# What a helical minibinder needs on a sigma-70 region 2 surface

The most distinctive feature of this site is a phenylalanine that lies among helices, with greasy side chains on one side and a run of arginines on the other. It belongs to the RNA polymerase sigma-70 region 2 domain-containing protein from Sinomicrobium. In sigma-70 factors generally, region 2 helps recognize promoter DNA and contacts the core polymerase. The binder is an 80-residue helical miniprotein. Every structure and every effect on binding below is computed, a reasonable guess from a model and not a measurement.

Target sequence: MENPEEQTVTVNTLQSLKEGDLYAREIVCRQYETRVRLYIFSLVKSKRITDEIVREICTKVWEQRKDIRPESFDSYVLALCKDITYRKLVQIFREPTSREQLWKDIIALRR

Starting binder: DEEEKLIRIIKAAARASAEWTAEMPPEDRKLVFNDSLDLLLNVIRELAEEGLLSKEKMEELEREVERILEEARKEAEKKD

Folding the sequences together gives this model.
């Protein structure tokens, strides 16, 4: 569950982001990145792939910034995260080489 | 046996996800367990639609992934 204080800060920053403020972009991306990164890494076990997904999320948020509704932004980011991660996981499991690499990454983490 | 390898790797990913999620702060843990389960089930279903898993194996794998995540969630709650 999102912290109400974080939502309040994000709301003010989200209005600046809609207006094209690059500083607001940095704040919003960093605020969501930490939480999103932990979730994504738990599933893909690859810093490289996690970084790719995080960048894709931030890019999409920026591209769609004028349509941002602050009251539903958390849901929007979550849905975007799930959709992008879903597609990456399907790609990984679909390809034998990629799924074998995931297996090796998982085994290494258990050390 | 590529299907069997795929099944083993998906189970391993579920276990790794469960272990990682169990170490998260309690306030985040429930959401991430639920989201991880939904995500993995959707991935399993897509792979089956693409012919990489038989429907029978898909259904078995869905049940096993549910069991893995639920058991990890319960174990995490015991340590709280």
């Amino acid at each position: 569950m999102e912290n109400p204080e974080e939502q309040t800060v994000t709301v003010n920053t989200l209005q600046s982001l809609k207006e094209g403020d690059l500083y607001a972009r940095e704040i919003v991306c960093r605020q969501y990145e930490t939480r999103v990164r932990l979730y994504i890494f738990s599933l893909v076990k690859s810093k490289r792939i996690t970084d790719e997904i995080v960048r894709e999320i931030c890019t999409k948020v920026w591209e769609q910034r004028k349509d941002i509704r602050p009251e539903s932004f958390d849901s929007y980011v979550l849905a975007l995260c799930k959709d992008i991660t879903y597609r990456k996981l399907v790609q990984i499991f679909r390809e034998p080489t990629s799924r074998e690499q995931l297996w090796k990454d998982i085994i290494a983490l258990r050390r | 046996d590529e299907e069997e390898k795929l099944i083993r790797i998906i189970k391993a990913a579920a276990r790794a996800s469960a272990e990682w999620t169990a170490e998260m702060p309690p306030e985040d843990r429930k959401l991430v367990f639920n989201d991880s389960l939904d995500l993995l089930l959707n991935v399993i279903r897509e792979l089956a639609e693409e012919g990489l898993l038989s429907k029978e194996k898909m259904e078995e794998l869905e049940r096993e992934v549910e069991r893995i995540l639920e058991e990890a969630r319960k174990e995490a709650e015991k340590k709280d």

The phenylalanine is the target's Phe93. In the starting model, the binder's helix 1 lays Leu6, Ile9 and Ile10 against it, and helix 2 adds Val43 and Leu47. Further along helix 2, Leu39 packs on the target's Leu43, Thr85, Tyr86 and Leu89. Around this greasy center sit charged pairs: binder Glu2 with target Arg99, Glu19 with Arg110, Glu50 with Arg94, and Asp35 with Lys82. Each variant below is compared with the best design so far, which at first is the starting binder.

## The charged rim and Tyr86

The first variant carries E19I, on helix 1. Next to the best design so far, it is predicted to bind equally well. Glu19 forms a salt bridge with the target's Arg110, while Ile19 has no steady contact with the target. The model shows small shifts elsewhere, such as Trp20 now packing on the target's Lys45. The likely reading is that this salt bridge, out at the rim, adds little. The starting binder carries forward.

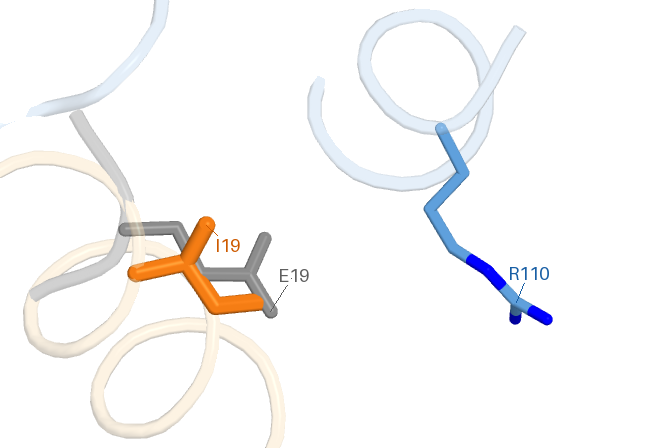
Close-up of E19I, with the old side chain in gray, the new one in orange and the target's Arg110 in blue. Here and below, any dashes link polar atoms that lie close in one sampled model; the description keeps to bonds found in a majority of the models.

The next variant combines S17V on helix 1 with E50T on helix 2. The interaction it makes is predicted to lose a great deal of strength against the best design so far. Ser17 only grazes the target's Ser42 and Leu43, whereas Glu50 holds a salt bridge with Arg94. Threonine has no charge to offer that arginine, which may contribute, but the model doesn't place this variant reliably and the two mutations aren't separated. The starting binder stays.

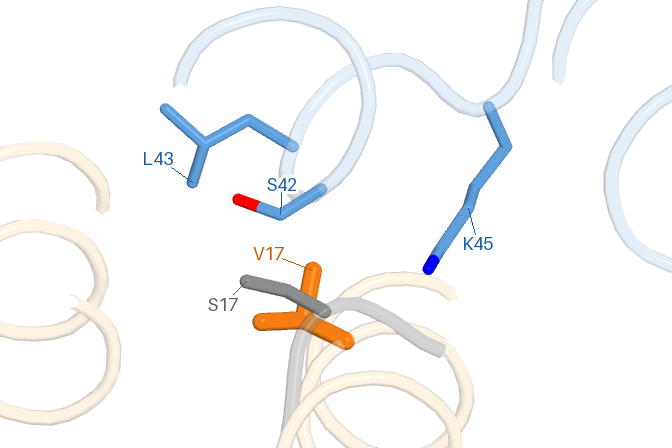
Close-up of S17V, with the target's Ser42, Leu43 and Lys45.

E46H changes a helix 2 residue facing the target's Tyr86. Where it is made, this binder's predicted affinity is preserved. Glu46 hydrogen-bonds to Tyr86 and packs on Tyr86 and Val90, and His46 does all of the same. Histidine is also polar, so it can plausibly stand in for glutamate here. With no gain, the mutation isn't kept.

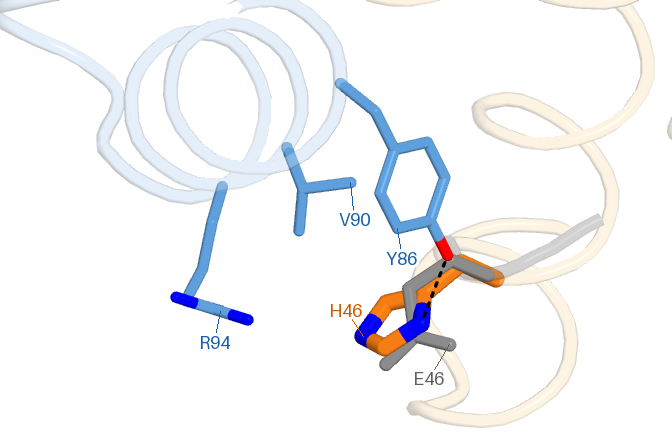
Close-up of E46H, with the target's Tyr86, Val90 and Arg94.

Next come E2I and E19I together, both on helix 1. For this variant, the predicted binding affinity declines sharply. Both glutamates start in salt bridges, Glu2 with the target's Arg99 and Glu19 with Arg110, and isoleucine can form neither. E19I alone was predicted to be neutral, so suspicion falls on E2I or on losing both charges at once. The model has no dependable pose for the pair, so the contacts can't settle it. The starting binder remains the reference.

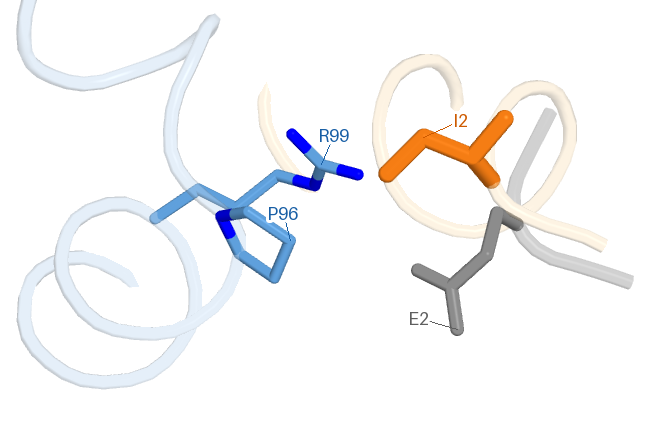
Close-up of E2I, with the variant laid onto the earlier design's pose beside the target's Pro96 and Arg99.

## Around Phe93

Variant L6D, on helix 1: predicted affinity loss, and a large one. Leu6 packs on the target's Phe93 and Arg99. Aspartate is shorter and negatively charged, and the likely problem is that charge set against an aromatic ring, even with an arginine nearby. The new side chain's position is too uncertain to read contacts from. The mutation is dropped.

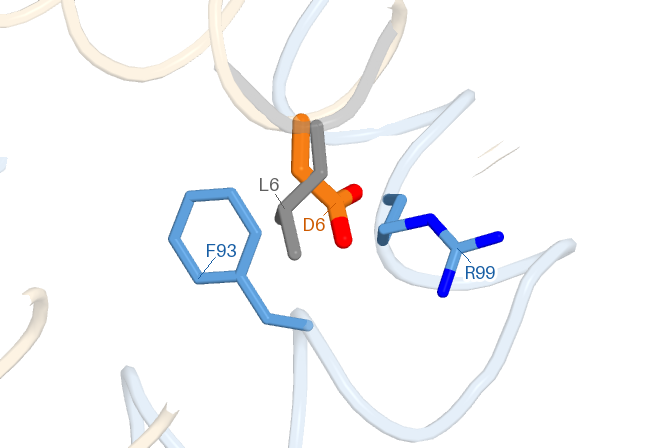
Close-up of L6D, with the target's Phe93 and Arg99.

N42Q and V43K sit side by side on helix 2. Next to the best design so far, the variant carrying both is predicted to bind far worse. Asn42 packs on the target's Tyr86, while Val43 reaches Tyr86, Leu89, Val90 and Phe93. Putting a charged lysine into that greasy patch is the more obvious liability, but the mutations were made together and no reliable new contacts are available. Neither is carried forward.

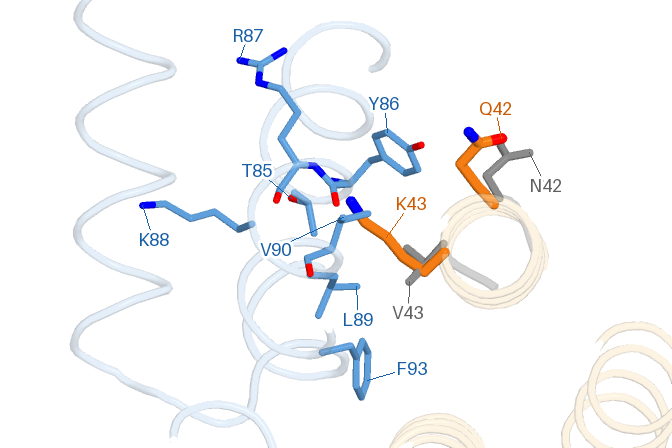
Close-up of N42Q and V43K, with the variant laid onto the earlier design's pose beside the target's Tyr86, Leu89, Val90 and Phe93.

L47R is one helical turn further along. The interaction made by this variant is predicted to lose much of its strength against the best design so far. Leu47 packs on Phe93, with the target's Arg94 close by. An arginine here brings positive charge toward a positive residue and gives up a greasy side chain, a plausible double cost. Again the model can't place the variant with confidence, and the starting binder stays.

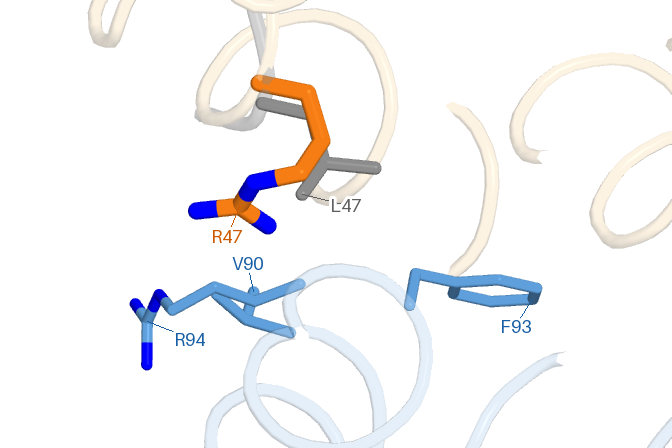
Close-up of L47R, with the variant laid onto the earlier design's pose beside the target's Val90, Phe93 and Arg94.

## The Arg99 side and the helix flanks

K5E reverses a charge near the start of helix 1. Where it is made, this binder's predicted affinity climbs. Lys5 hardly touches the target, coming near only Glu100. Glu5 packs on Arg99 and forms a salt bridge with it, while Glu2 now packs on Arg99 too. Glu5 does sit near Glu100, a like charge, but the attraction to Arg99 probably outweighs that. K5E is kept, and this variant becomes the best design so far.

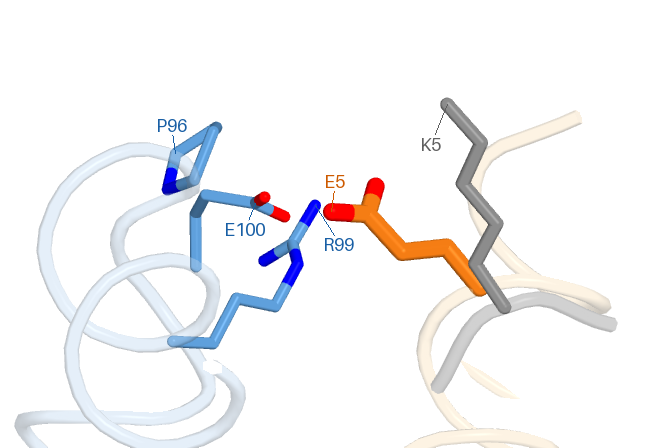
Close-up of K5E, with the target's Pro96, Arg99 and Glu100.

E49K is another charge reversal, this time on helix 2. For this variant, the predicted binding affinity holds steady. Neither Glu49 nor Lys49 has a steady contact with the target, so there is little for the change to act on. The K5E design carries on without it.

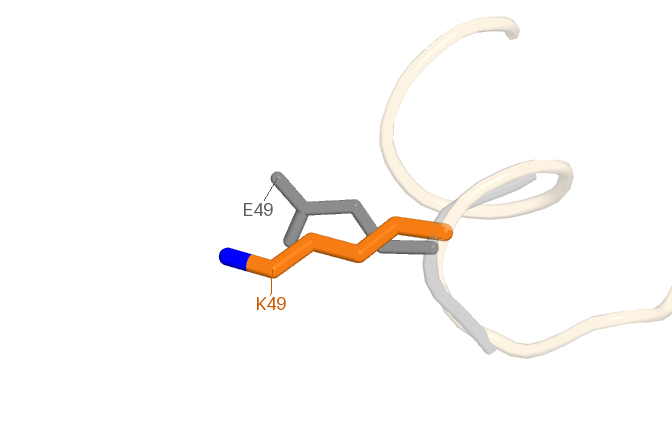
Close-up of E49K, where no target residue is close enough to be drawn.

Variant S17K, back on helix 1: predicted affinity loss, of plain size. Ser17 is only marginally in touch with the target's Ser42 and Lys45. Lys17 gains a hydrogen bond to Ser42 and packs on Ser42 and Leu43, so its own contacts improve. Elsewhere, Glu5 stops packing on Arg99, Asp35 on Tyr39 and Leu39 on Thr85. A second positive charge near the target's Lys45 may be part of the cost. Ser17 is retained.

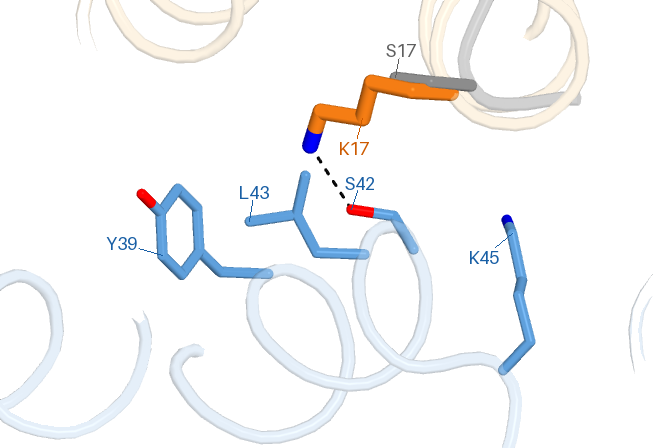
Close-up of S17K, with the target's Tyr39, Ser42, Leu43 and Lys45.

## Tyr86 and the pocket beside Phe93

N42V tests position 42 by itself. Next to the best design so far, this variant is predicted to bind worse. Val42 still packs on the target's Tyr86, just as Asn42 does. The visible change is next door, where Val43 no longer packs on Tyr86 or Leu89. Losing asparagine's polar group may also matter, though no hydrogen bond from it is seen. Asn42 stays.

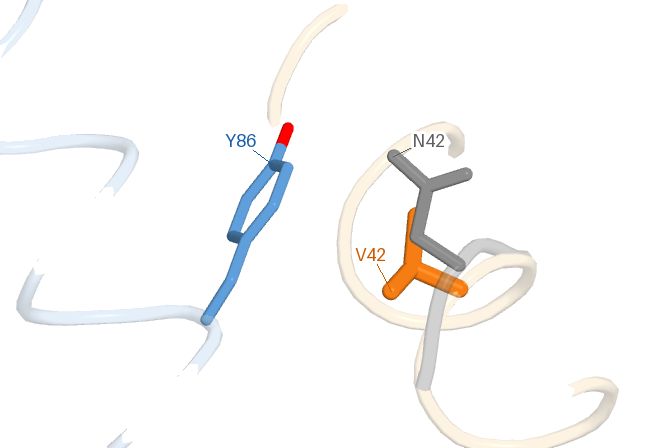
Close-up of N42V, with the target's Tyr86.

A13H on helix 1 is paired with E46Q on helix 2. The interaction made by this variant is predicted to gain strength over the best design so far. Ala13 scarcely reaches the target's Ile106. The side chain of His13 hydrogen-bonds to the backbone of Leu43 and Val44, and packs on Phe93, Leu102 and Ile106. Glu46 packs on Val90 in the preceding design, and Gln46 adds packing and a hydrogen bond to Tyr86. Some packing by Glu2, Glu5 and Arg8 is lost. Histidine, larger and able to hydrogen-bond, makes the more extensive new contacts, but the gain can't be assigned to either mutation. Both are kept in the new best design.

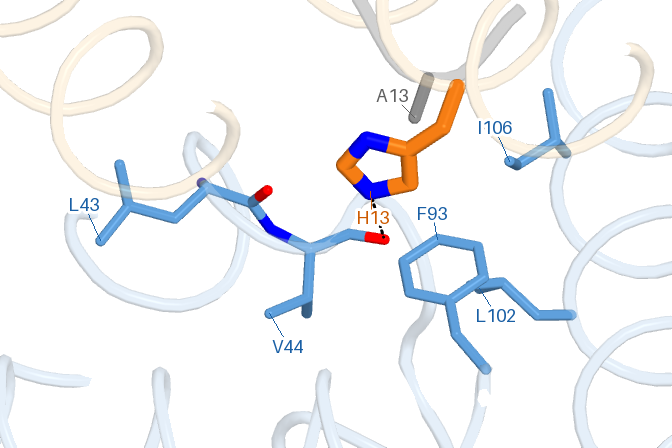
Close-up of A13H, with the target's Leu43, Val44, Phe93, Leu102 and Ile106.

## Light contacts and outward faces

S17A trims helix 1 at position 17. Where it is made, this binder's predicted affinity is preserved. Ser17 lightly touches the target's Leu43 and Lys45, and Ala17 only Lys45. The serine's hydroxyl seems to contribute little. The design with His13 and Gln46 continues unchanged.

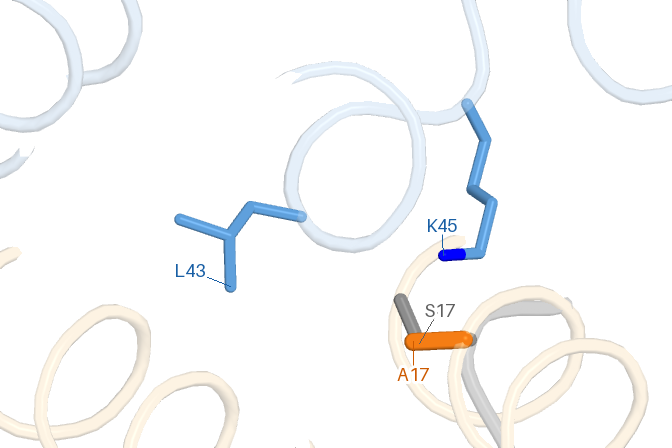
Close-up of S17A, with the target's Leu43 and Lys45.

D38E on helix 2 and L69I on helix 3 are made together. For this variant, the predicted binding affinity holds steady. None of the old or new side chains has a steady contact with the target, and both swaps are conservative: acid for acid, greasy for greasy. Neither is adopted.

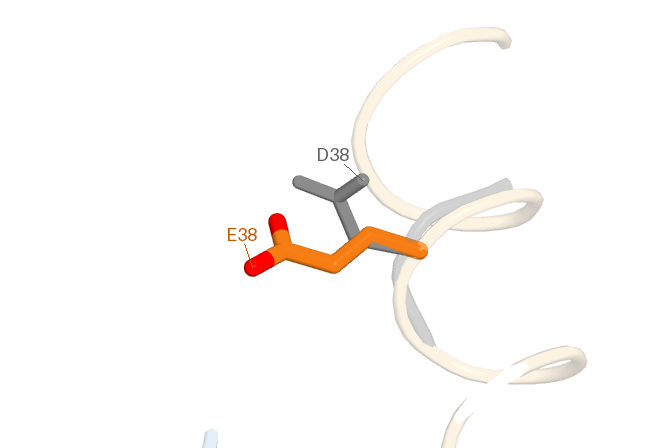
Close-up of D38E, where no target residue is close enough to be drawn.

## Tyr86 and Phe93 again

Variant Q46S: predicted affinity parity. Gln46 hydrogen-bonds to the target's Tyr86 and packs on Tyr86 and Val90. Ser46 keeps the hydrogen bond and the Tyr86 packing but, being shorter, drops Val90. Trp20 picks up packing on Leu109, which might offset that. Gln46 stays.

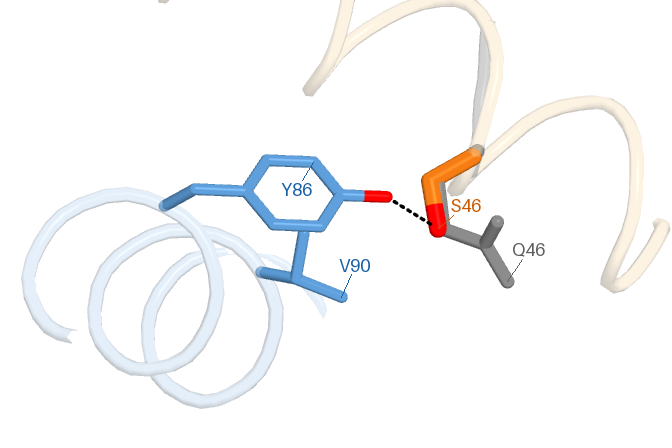
Close-up of Q46S, with the target's Tyr86 and Val90.

L6S returns to the helix 1 leucine. Next to the best design so far, this variant is predicted to bind equally well. Ser6 still packs on Phe93 but no longer on Arg99. His13 loses its packing on Phe93 and Leu102, while Glu2, Arg8 and Ile9 gain contacts with Arg99, Trp103 and Leu102 respectively. A small, uncharged side chain is apparently tolerated here, which points to charge as the likelier trouble with aspartate. Leu6 remains.

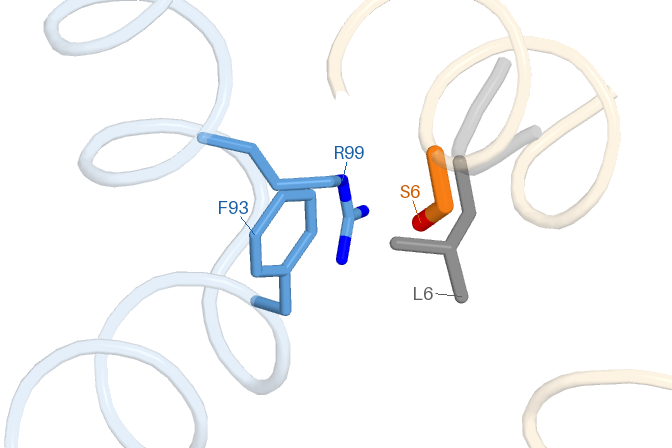
Close-up of L6S, with the target's Phe93 and Arg99.

## Leu39, Leu47 and the Arg94 contact

L39R and E50D are both on helix 2. The interaction made by this variant is predicted to lose much of its strength against the best design so far. Leu39 packs on the target's Leu43, Thr85, Tyr86 and Leu89. Arg39 packs only on Tyr86 and Lys82, the latter a like charge. Asp50 keeps Glu50's salt bridge with Arg94, so position 39 looks the likelier source, though the pair isn't separated. Both mutations are dropped.

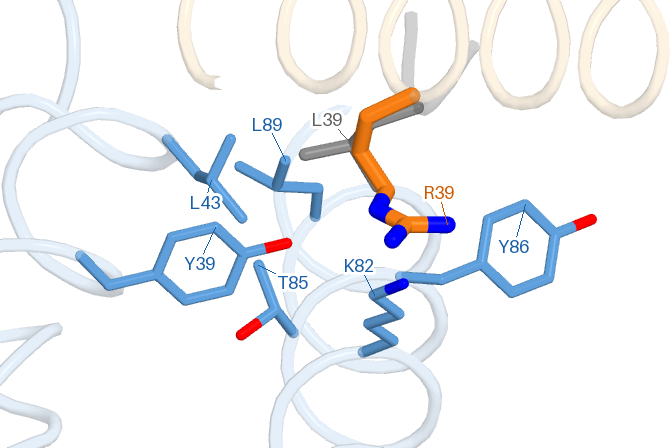
Close-up of L39R, with the target's Tyr39, Leu43, Lys82, Thr85, Tyr86 and Leu89.

L47P is combined with E50Q, also on helix 2. Where both are made, this binder's predicted affinity slips a long way. Leu47 packs on Phe93 and Arg94, but Pro47 has no steady contact with the target. Gln50 lacks the charge for Glu50's salt bridge and only brushes Arg94. Proline tends to disrupt helices, a probable contributor, but the shares can't be divided. The previous best stands.

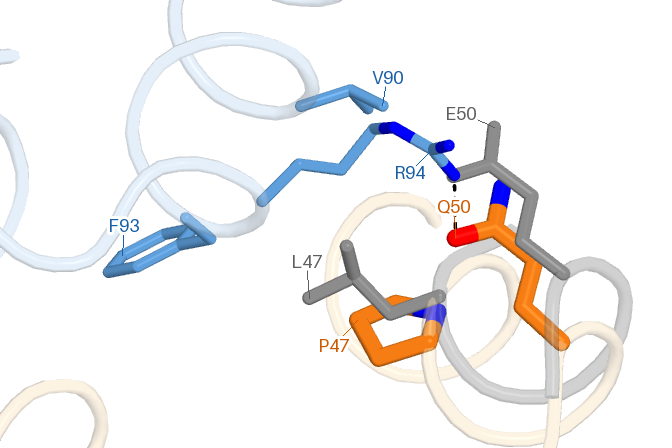
Close-up of L47P and E50Q, with the target's Val90, Phe93 and Arg94.

The overall best is therefore the design carrying K5E, A13H and E46Q, predicted to bind far better than the starting binder.

Final binder: DEEEELIRIIKAHARASAEWTAEMPPEDRKLVFNDSLDLLLNVIRQLAEEGLLSKEKMEELEREVERILEEARKEAEKKD

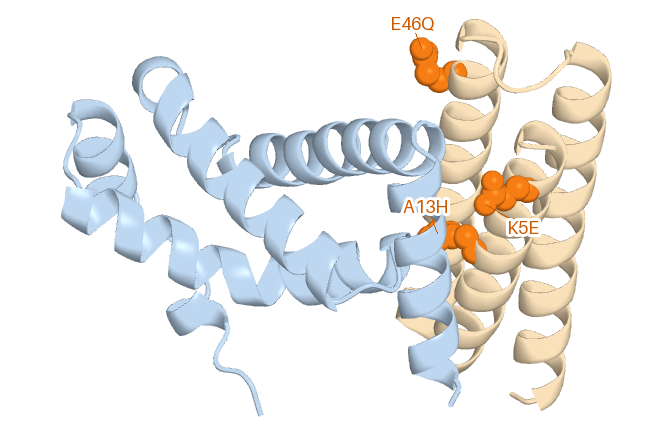
The whole final complex, with the target in pale blue, the binder in pale orange and the side chains that differ from the start as orange spheres.

## What this target wants from a binder

The predictions favor a greasy center with matched charges around it. On helix 2, Leu39, Val43 and Leu47 cover the target's Tyr86, Leu89, Val90 and Phe93. Variants putting a positive charge at any of these three are predicted to be far worse, though only L47R was tried alone. Proline at 47 is also best avoided, with the caveat that it came with E50Q. On helix 1, position 6 accepts leucine or serine against Phe93, but not aspartate.

The arginines call for acids, though not equally. Glutamate at position 5 suits Arg99, and Glu50 is worth keeping for Arg94, although its replacements were never tested alone. Glu19 appears dispensable by itself, but removing it together with Glu2 is risky.

Position 46 suits a polar side chain that can hydrogen-bond to Tyr86, and several serve about equally. Histidine at 13 is promising for its bonds to the target's backbone and its packing beside Phe93, though its benefit was seen only alongside E46Q. Asparagine is preferred over valine at 42. Position 17 is best kept small and uncharged, as serine or alanine. Residues facing away from the target, such as 49, offer little leverage on predicted binding.